The target is a phosphopantetheine-binding protein from Actinomycetes, or possibly one domain of it. The site considered here combines helical surface with neighbouring loops, and the binder is a 122-residue nanobody.

Target sequence: MAQNTEIGENTTSSTSSPDIGARVRDVVGSLVPGGRREVETGDQLTDLGFDSLGTLELAMALETEFDLGEVPEGQAVEMATVGDIEKLVSSLIGPTAAPGPQ

Starting nanobody: QVQLVESGGGLVQAGASLRLSCAASGSLLLFLNYVMGWYRQAPGKQRELVAAISSGGGSTNYADSVKGRFTISRDRAKNMVYLQMNSLKPEDTAVYYCNFELSSRGGTYDSWGQGTQVTVSS

The two are predicted to dock like this:
Amino acid sequence: MAQNTEIGENTTSSTSSPDIGARVRDVVGSLVPGGRREVETGDQLTDLGFDSLGTLELAMALETEFDLGEVPEGQAVEMATVGDIEKLVSSLIGPTAAPGPQ
Amino acid sequence: QVQLVESGGGLVQAGASLRLSCAASGSLLLFLNYVMGWYRQAPGKQRELVAAISSGGGSTNYADSVKGRFTISRDRAKNMVYLQMNSLKPEDTAVYYCNFELSSRGGTYDSWGQGTQVTVSS
Repeated sequence: MAQNTEIGENTTSSTSSPDIGARVRDVVGSLVPGGRREVETGDQLTDLGFDSLGTLELAMALETEFDLGEVPEGQAVEMATVGDIEKLVSSLIGPTAAPGPQ
Repeated sequence: QVQLVESGGGLVQAGASLRLSCAASGSLLLFLNYVMGWYRQAPGKQRELVAAISSGGGSTNYADSVKGRFTISRDRAKNMVYLQMNSLKPEDTAVYYCNFELSSRGGTYDSWGQGTQVTVSS
């Protein structure tokens, strides 16, 4: 009698887009000064306690977690909120929209 | 940690030129304020600053012993820093290290390359 419930919920958890965002939030949360906590897309990095050094550590952790490569020339993205980071990482590693024919 | 890879060292005659390159890892460094530079260490001597450049490229600093001969520059998009070394002297013989430094109120982060040998024969 205990079939399908967990499998169905995991399957329907919309892991494609939120998976990247959830992974970003996990990395950010693991590096919040003062100890690991859950973070939200709308959270400001400065409100979470990140300074320049903390942001460097976050940048390095994100680059490792997602195997980030080159930033396209002319990329003008701020890293002020957790959501800004989610957008930046998504644009760098593989949008759900396929790149044009290349 | 920020990885730094130096290249361009070698053996040259006095009066020759060399260009050192340093590649910094990290696609997200573009959004940070930091300093990169070159230090050198000859056998039995202390490591000394040679040249430094801000991440924006607008501020440079040189050791007196290299002013007018060496030029530091950078490629922001590639996270590259260069040291053009002209009119080389035997006294310039050393291992040259690339350095990355980021300072904040909470502390300083430093990263160093493994070094590239420059040997200037008379």

All structures and binding outcomes here are computed, not measured. Residues are numbered sequentially along each chain, not by an antibody convention. Each mutant is made from, and compared with, the best design so far, called the parent sequence.

## Positions 104 and 107

Does changing serine 104 to threonine and glycine 107 to glutamate raise binding? Both lie in the nanobody's CDR3 loop, and the starting design has no reliable placement on the target. It doesn't; predicted binding falls. The mutant is also unplaced, and the parent sequence stays.

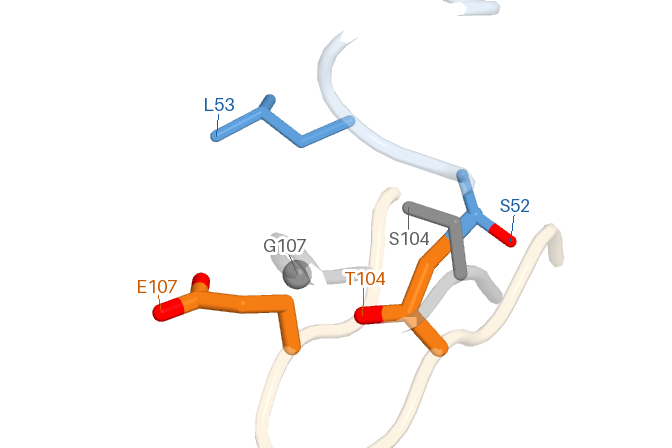
Thr104 and Glu107 near target Ser52 and Leu53, with the old binder overlaid on the new pose (old side chains gray, new orange, target blue). Each close-up shows one of several predicted models, with close polar atoms joined by dashes; the discussion ignores those that don't recur across predictions.

## Positions 27 and 30

Is a mutant with serine 27 to aspartate and leucine 30 to phenylalanine, both in CDR1, a stronger binder? No, it is predicted to be weaker. Neither version docks convincingly, so contacts offer no explanation.

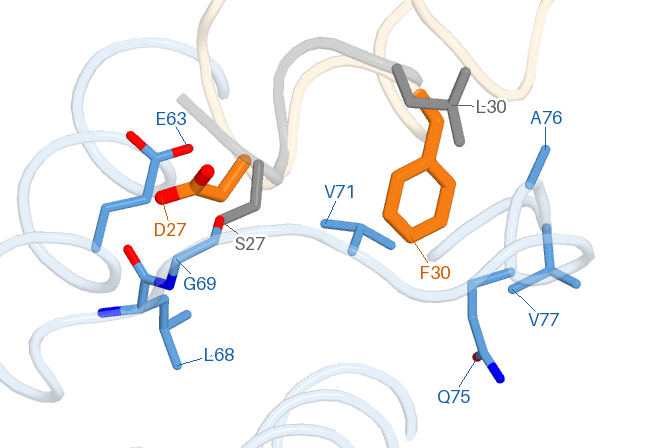
Asp27 and Phe30 with target Glu63, Gly69 and Val77.

## Positions 27 and 104

Does changing serine 27 to methionine and serine 104 to leucine loosen the nanobody's hold? Yes, the modelled hold is reduced. Making both loops greasier brings no dependable pose.

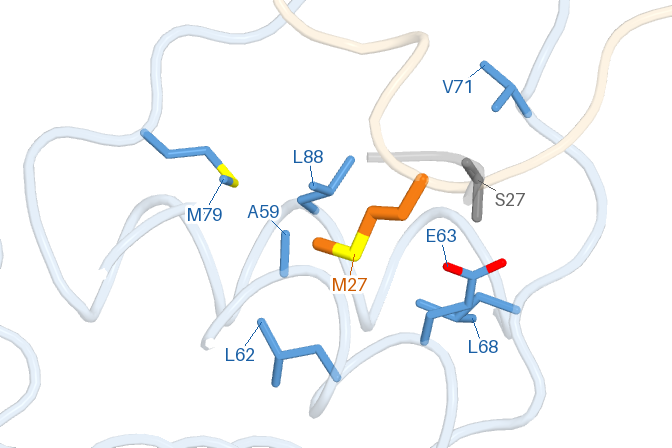
Met27 with target Leu62, Glu63 and Leu88.

## Position 106

Is glycine 106 to glutamate, in CDR3, likely to harm binding? No, it is predicted to be about neutral, and the parent sequence stays. The glutamate lands near target Asp51, where like charges may offset any benefit.

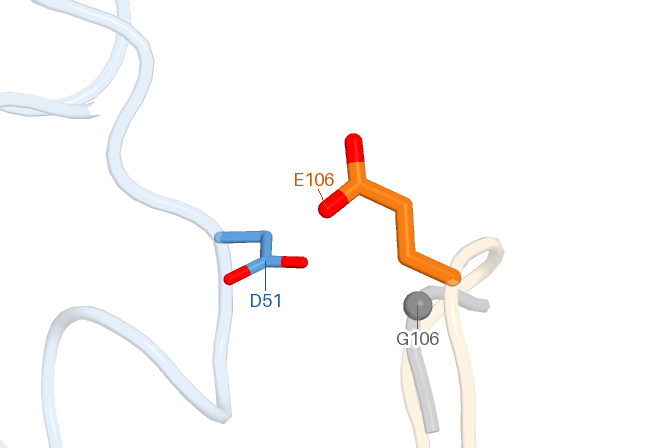
Glu106 with target Asp51.

## Position 27

Does serine 27 to phenylalanine raise binding? It doesn't; the prediction worsens. This time the loss belongs to one replacement, though its cause is unclear without a trustworthy pose.

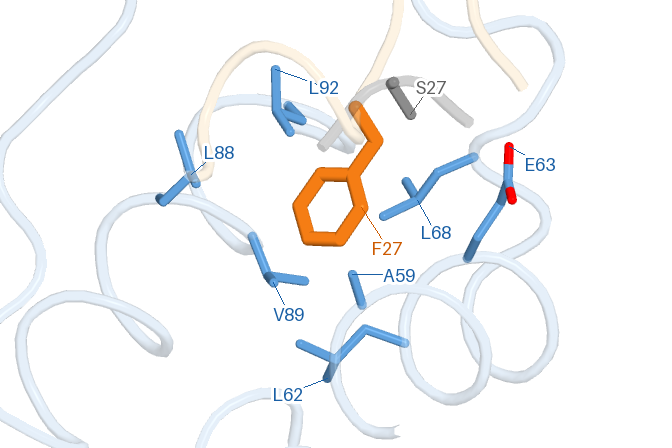
Phe27 with target Leu62, Leu68 and Leu92.

## Positions 27 and 29

Does serine 27 to asparagine with leucine 29 to serine make a stronger binder? No, a weaker one is predicted. This more polar CDR1 also fails to settle on the target.

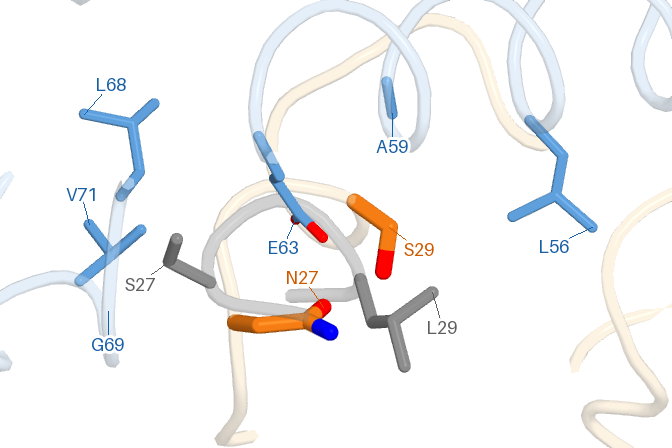
Asn27 and Ser29 with target Leu56, Glu63 and Gly69.

## Positions 26 and 109

Is the hold reduced by glycine 26 to arginine in CDR1 and tyrosine 109 to serine in CDR3? Yes, the computed hold weakens. The pose remains uncertain, and neither replacement can be singled out.

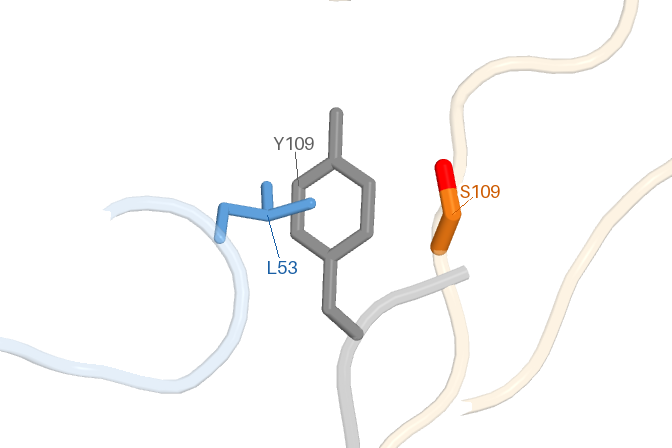
Ser109 near target Leu53, with the old binder overlaid on the new pose.

## Positions 28 and 31

Are leucine 28 to isoleucine and phenylalanine 31 to isoleucine, in CDR1, likely to be harmful? Yes, together they are predicted to be. Both positions stay hydrophobic, so shape may matter, but no firm pose shows how.

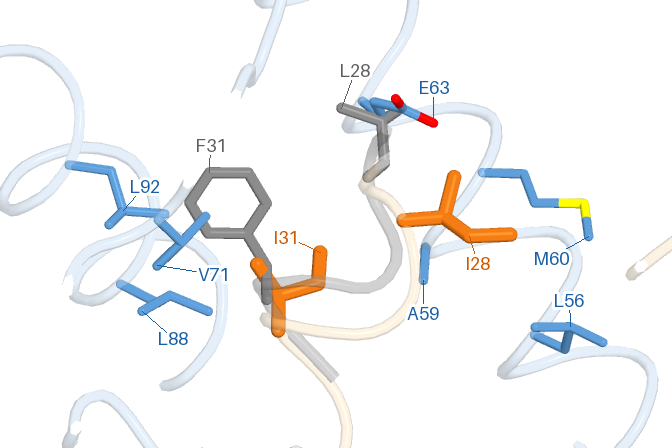
Ile28 and Ile31 near target Leu56, Ala59 and Leu88, with the old binder overlaid on the new pose.

## Positions 27 and 32

Do serine 27 to proline and leucine 32 to alanine, in CDR1, raise binding? They don't; predicted binding drops. The mutant is no more clearly docked than its parent, leaving the reason open.

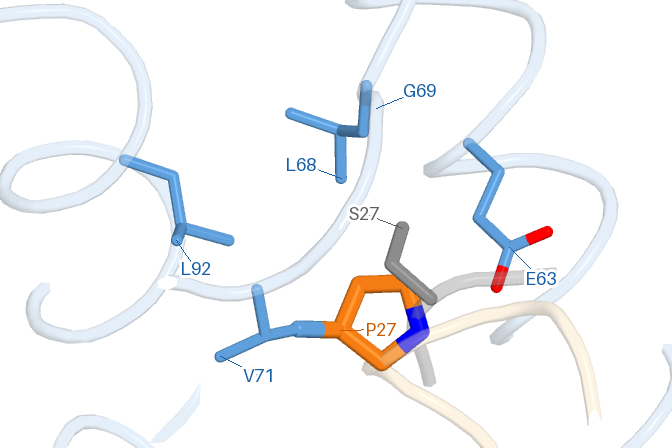
Pro27 with target Glu63, Leu68 and Gly69.

## Positions 33 and 34

Is the mutant with asparagine 33 to isoleucine and tyrosine 34 to histidine, in CDR1, a stronger binder? No, it is modelled as weaker and yields no reliable contacts. The starting design remains the parent sequence.

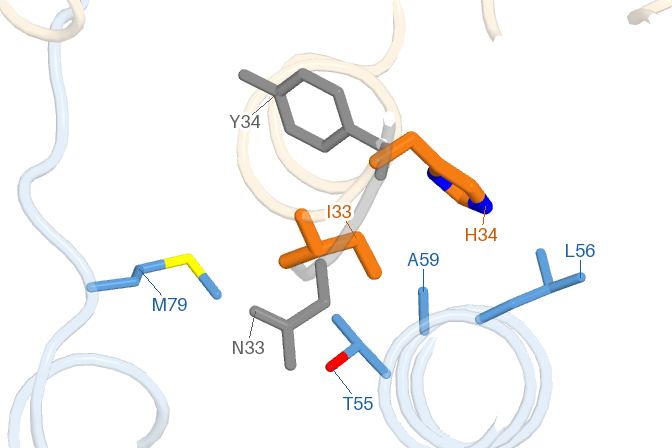
Ile33 and His34 near target Thr55, Leu56 and Ala59, with the old binder overlaid on the new pose.

## Positions 105 and 106

Does changing arginine 105 to glycine and glycine 106 to arginine, in CDR3, reduce the hold? No, the predicted hold becomes firmer, and this mutant becomes the parent sequence.

A credible pose appears, with Arg106 forming a salt bridge to target Asp51 and resting against Leu53. Gly105 makes no lasting contact. Moving the positive charge along probably brings it within reach of the aspartate, though the replacements are not tested separately.

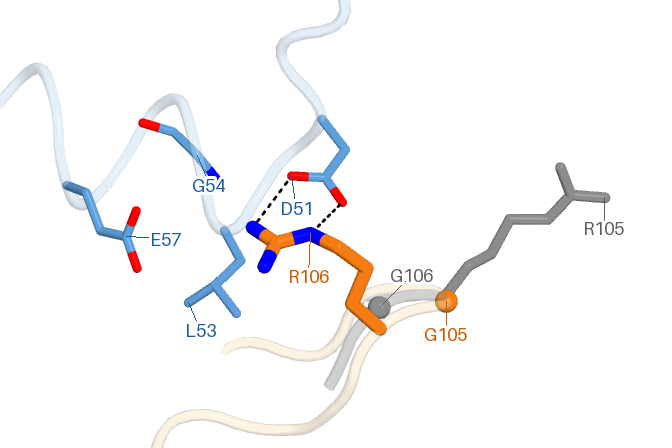
Gly105 and Arg106 with target Asp51, Leu53 and Glu57.

## Position 102

Is leucine 102 to valine likely to be harmful, given that this CDR3 leucine lies against target Ser52, Leu53 and Leu56? No, it is predicted to help, and it is carried forward.

Valine keeps the same partners, while the binder's Ser104 gains a hydrogen bond to target Asp51. The shorter side chain may let the loop sit more snugly.

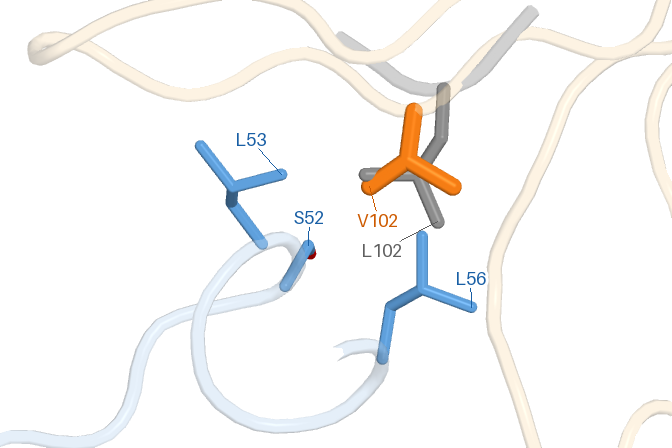
Val102 with target Ser52, Leu53 and Leu56.

## Positions 28 and 104

Do leucine 28 to asparagine and serine 104 to tyrosine raise binding? Leu28 nestles among target Ala59, Leu62, Glu63, Leu68 and Leu88, its backbone hydrogen-bonded to Glu63, while Ser104 bonds to Asp51. They don't; predicted binding falls sharply, and the parent sequence stays.

The pose is no longer reliable. A polar amide may suit that oily pocket poorly, or tyrosine may crowd CDR3, or both.

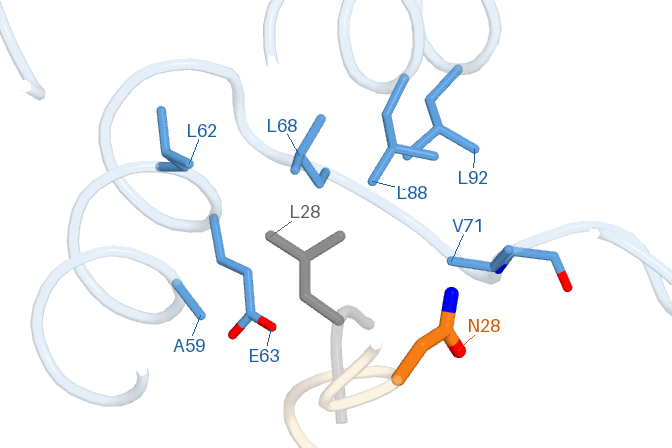
Asn28 near target Leu62, Leu68 and Leu88, with the mutant overlaid on the parent's pose.

## Position 32

Does leucine 32 to proline, at a CDR1 position touching target Thr55, Leu56 and Ala59, give a stronger binder? No, it is predicted to be far weaker and is dropped.

The docking becomes uncertain. Proline restricts the backbone and lacks an amide hydrogen, so it may distort the loop.

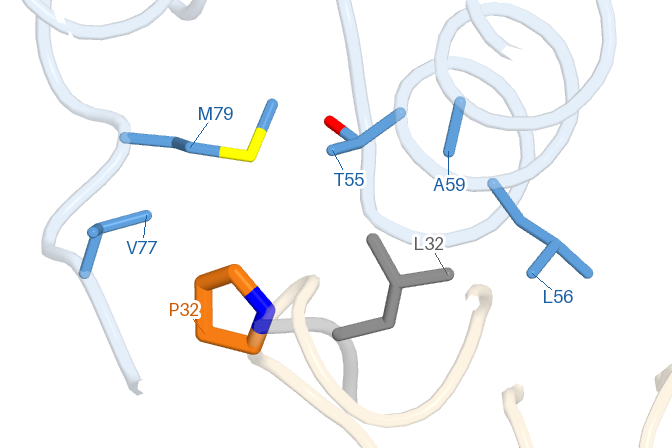
Pro32 with target Thr55, Leu56 and Ala59.

## Positions 32 and 104

Is the hold reduced by leucine 32 to valine and serine 104 to glycine? Leu32 meets target Thr55, Leu56 and Ala59, and Ser104 hydrogen-bonds to Asp51. No, the modelled hold is firmer, and both replacements are kept.

Val32 retains Thr55 and Leu56, while Gly104 only grazes Asp51 and Leu53. The binder's Gly105 backbone now bonds to Asp51, and Arg106 trades its salt bridge with Asp51 for one with Glu57. Leu28 loses touch with target Leu88. A more flexible CDR3 may fit better, but neither replacement can claim the gain alone.

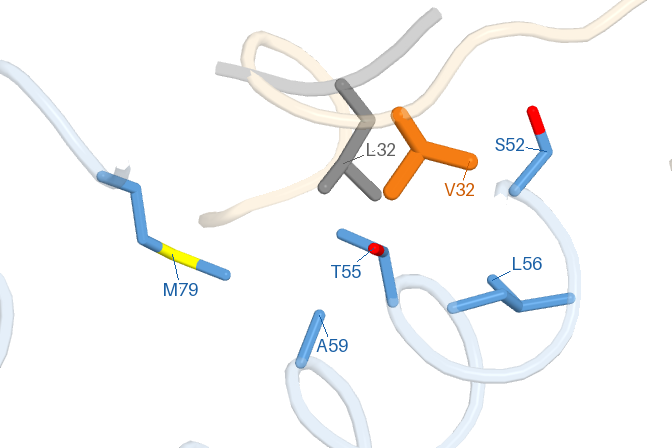
Val32 with target Thr55, Leu56 and Ala59.

## Positions 104 and 106

Are glycine 104 to serine and arginine 106 to glycine likely to be harmful? Gly104 just brushes target Asp51 and Leu53, while Arg106 lies on Leu53 and pairs with Glu57. Yes, a large loss is predicted, and the parent sequence stays.

Ser104 regains its bond to Asp51, but Gly105 loses its own, and Gly106 has no stable partner. Since earlier parents dock with Ser104, the missing arginine is the likelier cause.

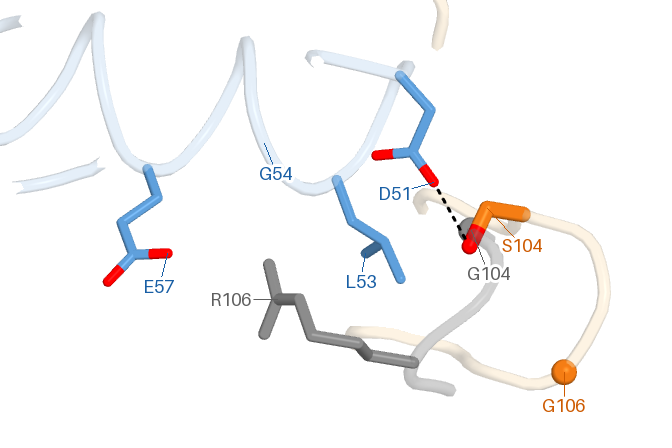
Ser104 and Gly106 with target Asp51, Leu53 and Glu57.

## Positions 28 and 31 again

Do leucine 28 to methionine and phenylalanine 31 to leucine raise binding? Leu28 contacts target Ala59, Leu62, Glu63 and Leu68, and Phe31 contacts Val77, Glu78, Met79 and Leu88. They do, according to the prediction, and both are kept.

Met28 keeps the leucine's contacts and also reaches Leu88 and Val89, while Leu31 sits against Val77, Ile85 and Leu88. The binder's Gly26 and Ser27 gain backbone-to-backbone hydrogen bonds with target Glu70 and Gly69 respectively, and Ser27 touches Leu92. Together, the flexible methionine and smaller leucine may seat CDR1 more deeply.

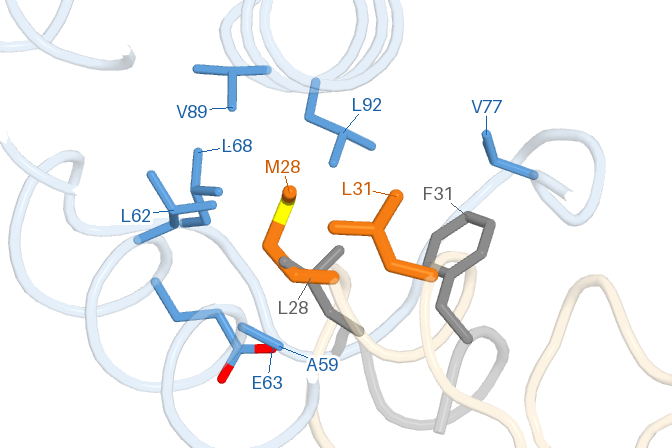
Met28 and Leu31 with target Leu62, Leu68, Val77 and Val89.

## What the target wants

That mutant is the best overall, with a confidently modelled interface and far better predicted binding than the start. It carries Met28, Leu31, Val32, Val102, Gly104, Gly105 and Arg106.

Final nanobody: QVQLVESGGGLVQAGASLRLSCAASGSMLLLVNYVMGWYRQAPGKQRELVAAISSGGGSTNYADSVKGRFTISRDRAKNMVYLQMNSLKPEDTAVYYCNFEVSGGRGTYDSWGQGTQVTVSS

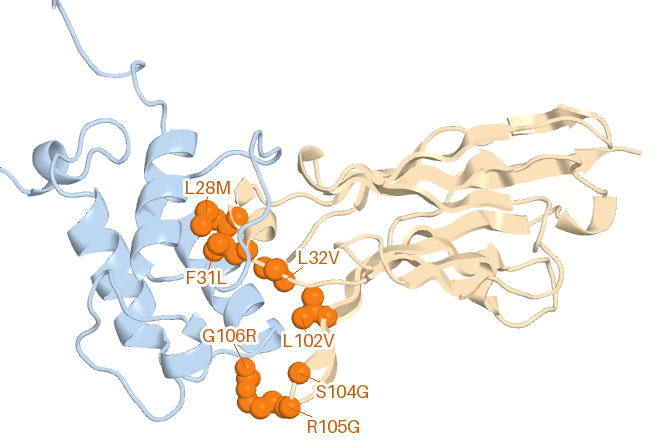
The whole final complex, with the target pale blue, the binder pale orange and side chains that differ from the start as orange spheres.

The predictions favor a hydrophobic CDR1: a long, flexible side chain at 28 for the pocket around target Leu62, Leu68 and Leu88, leucines at 30 and 31 beside the target's loop around Val77, and valine at 32 against Thr55 and Leu56. Backbone hydrogen bonds from binder positions 26, 27, 28 and 30 secure this loop.

In CDR3, they favor compact Val102, with Phe100 and Tyr109 also covering target Leu56. Glycines at 104 and 105 suit the approach to target Asp51, and a positive side chain at 106 complements the acidic Asp51 and Glu57.

They disfavor proline at 32 and phenylalanine at 27, and every other mutant replacing Ser27 also fares worse. On the evidence of paired replacements, it is also best to avoid a polar residue at 28, a bulky one at 104 and the loss of Arg106.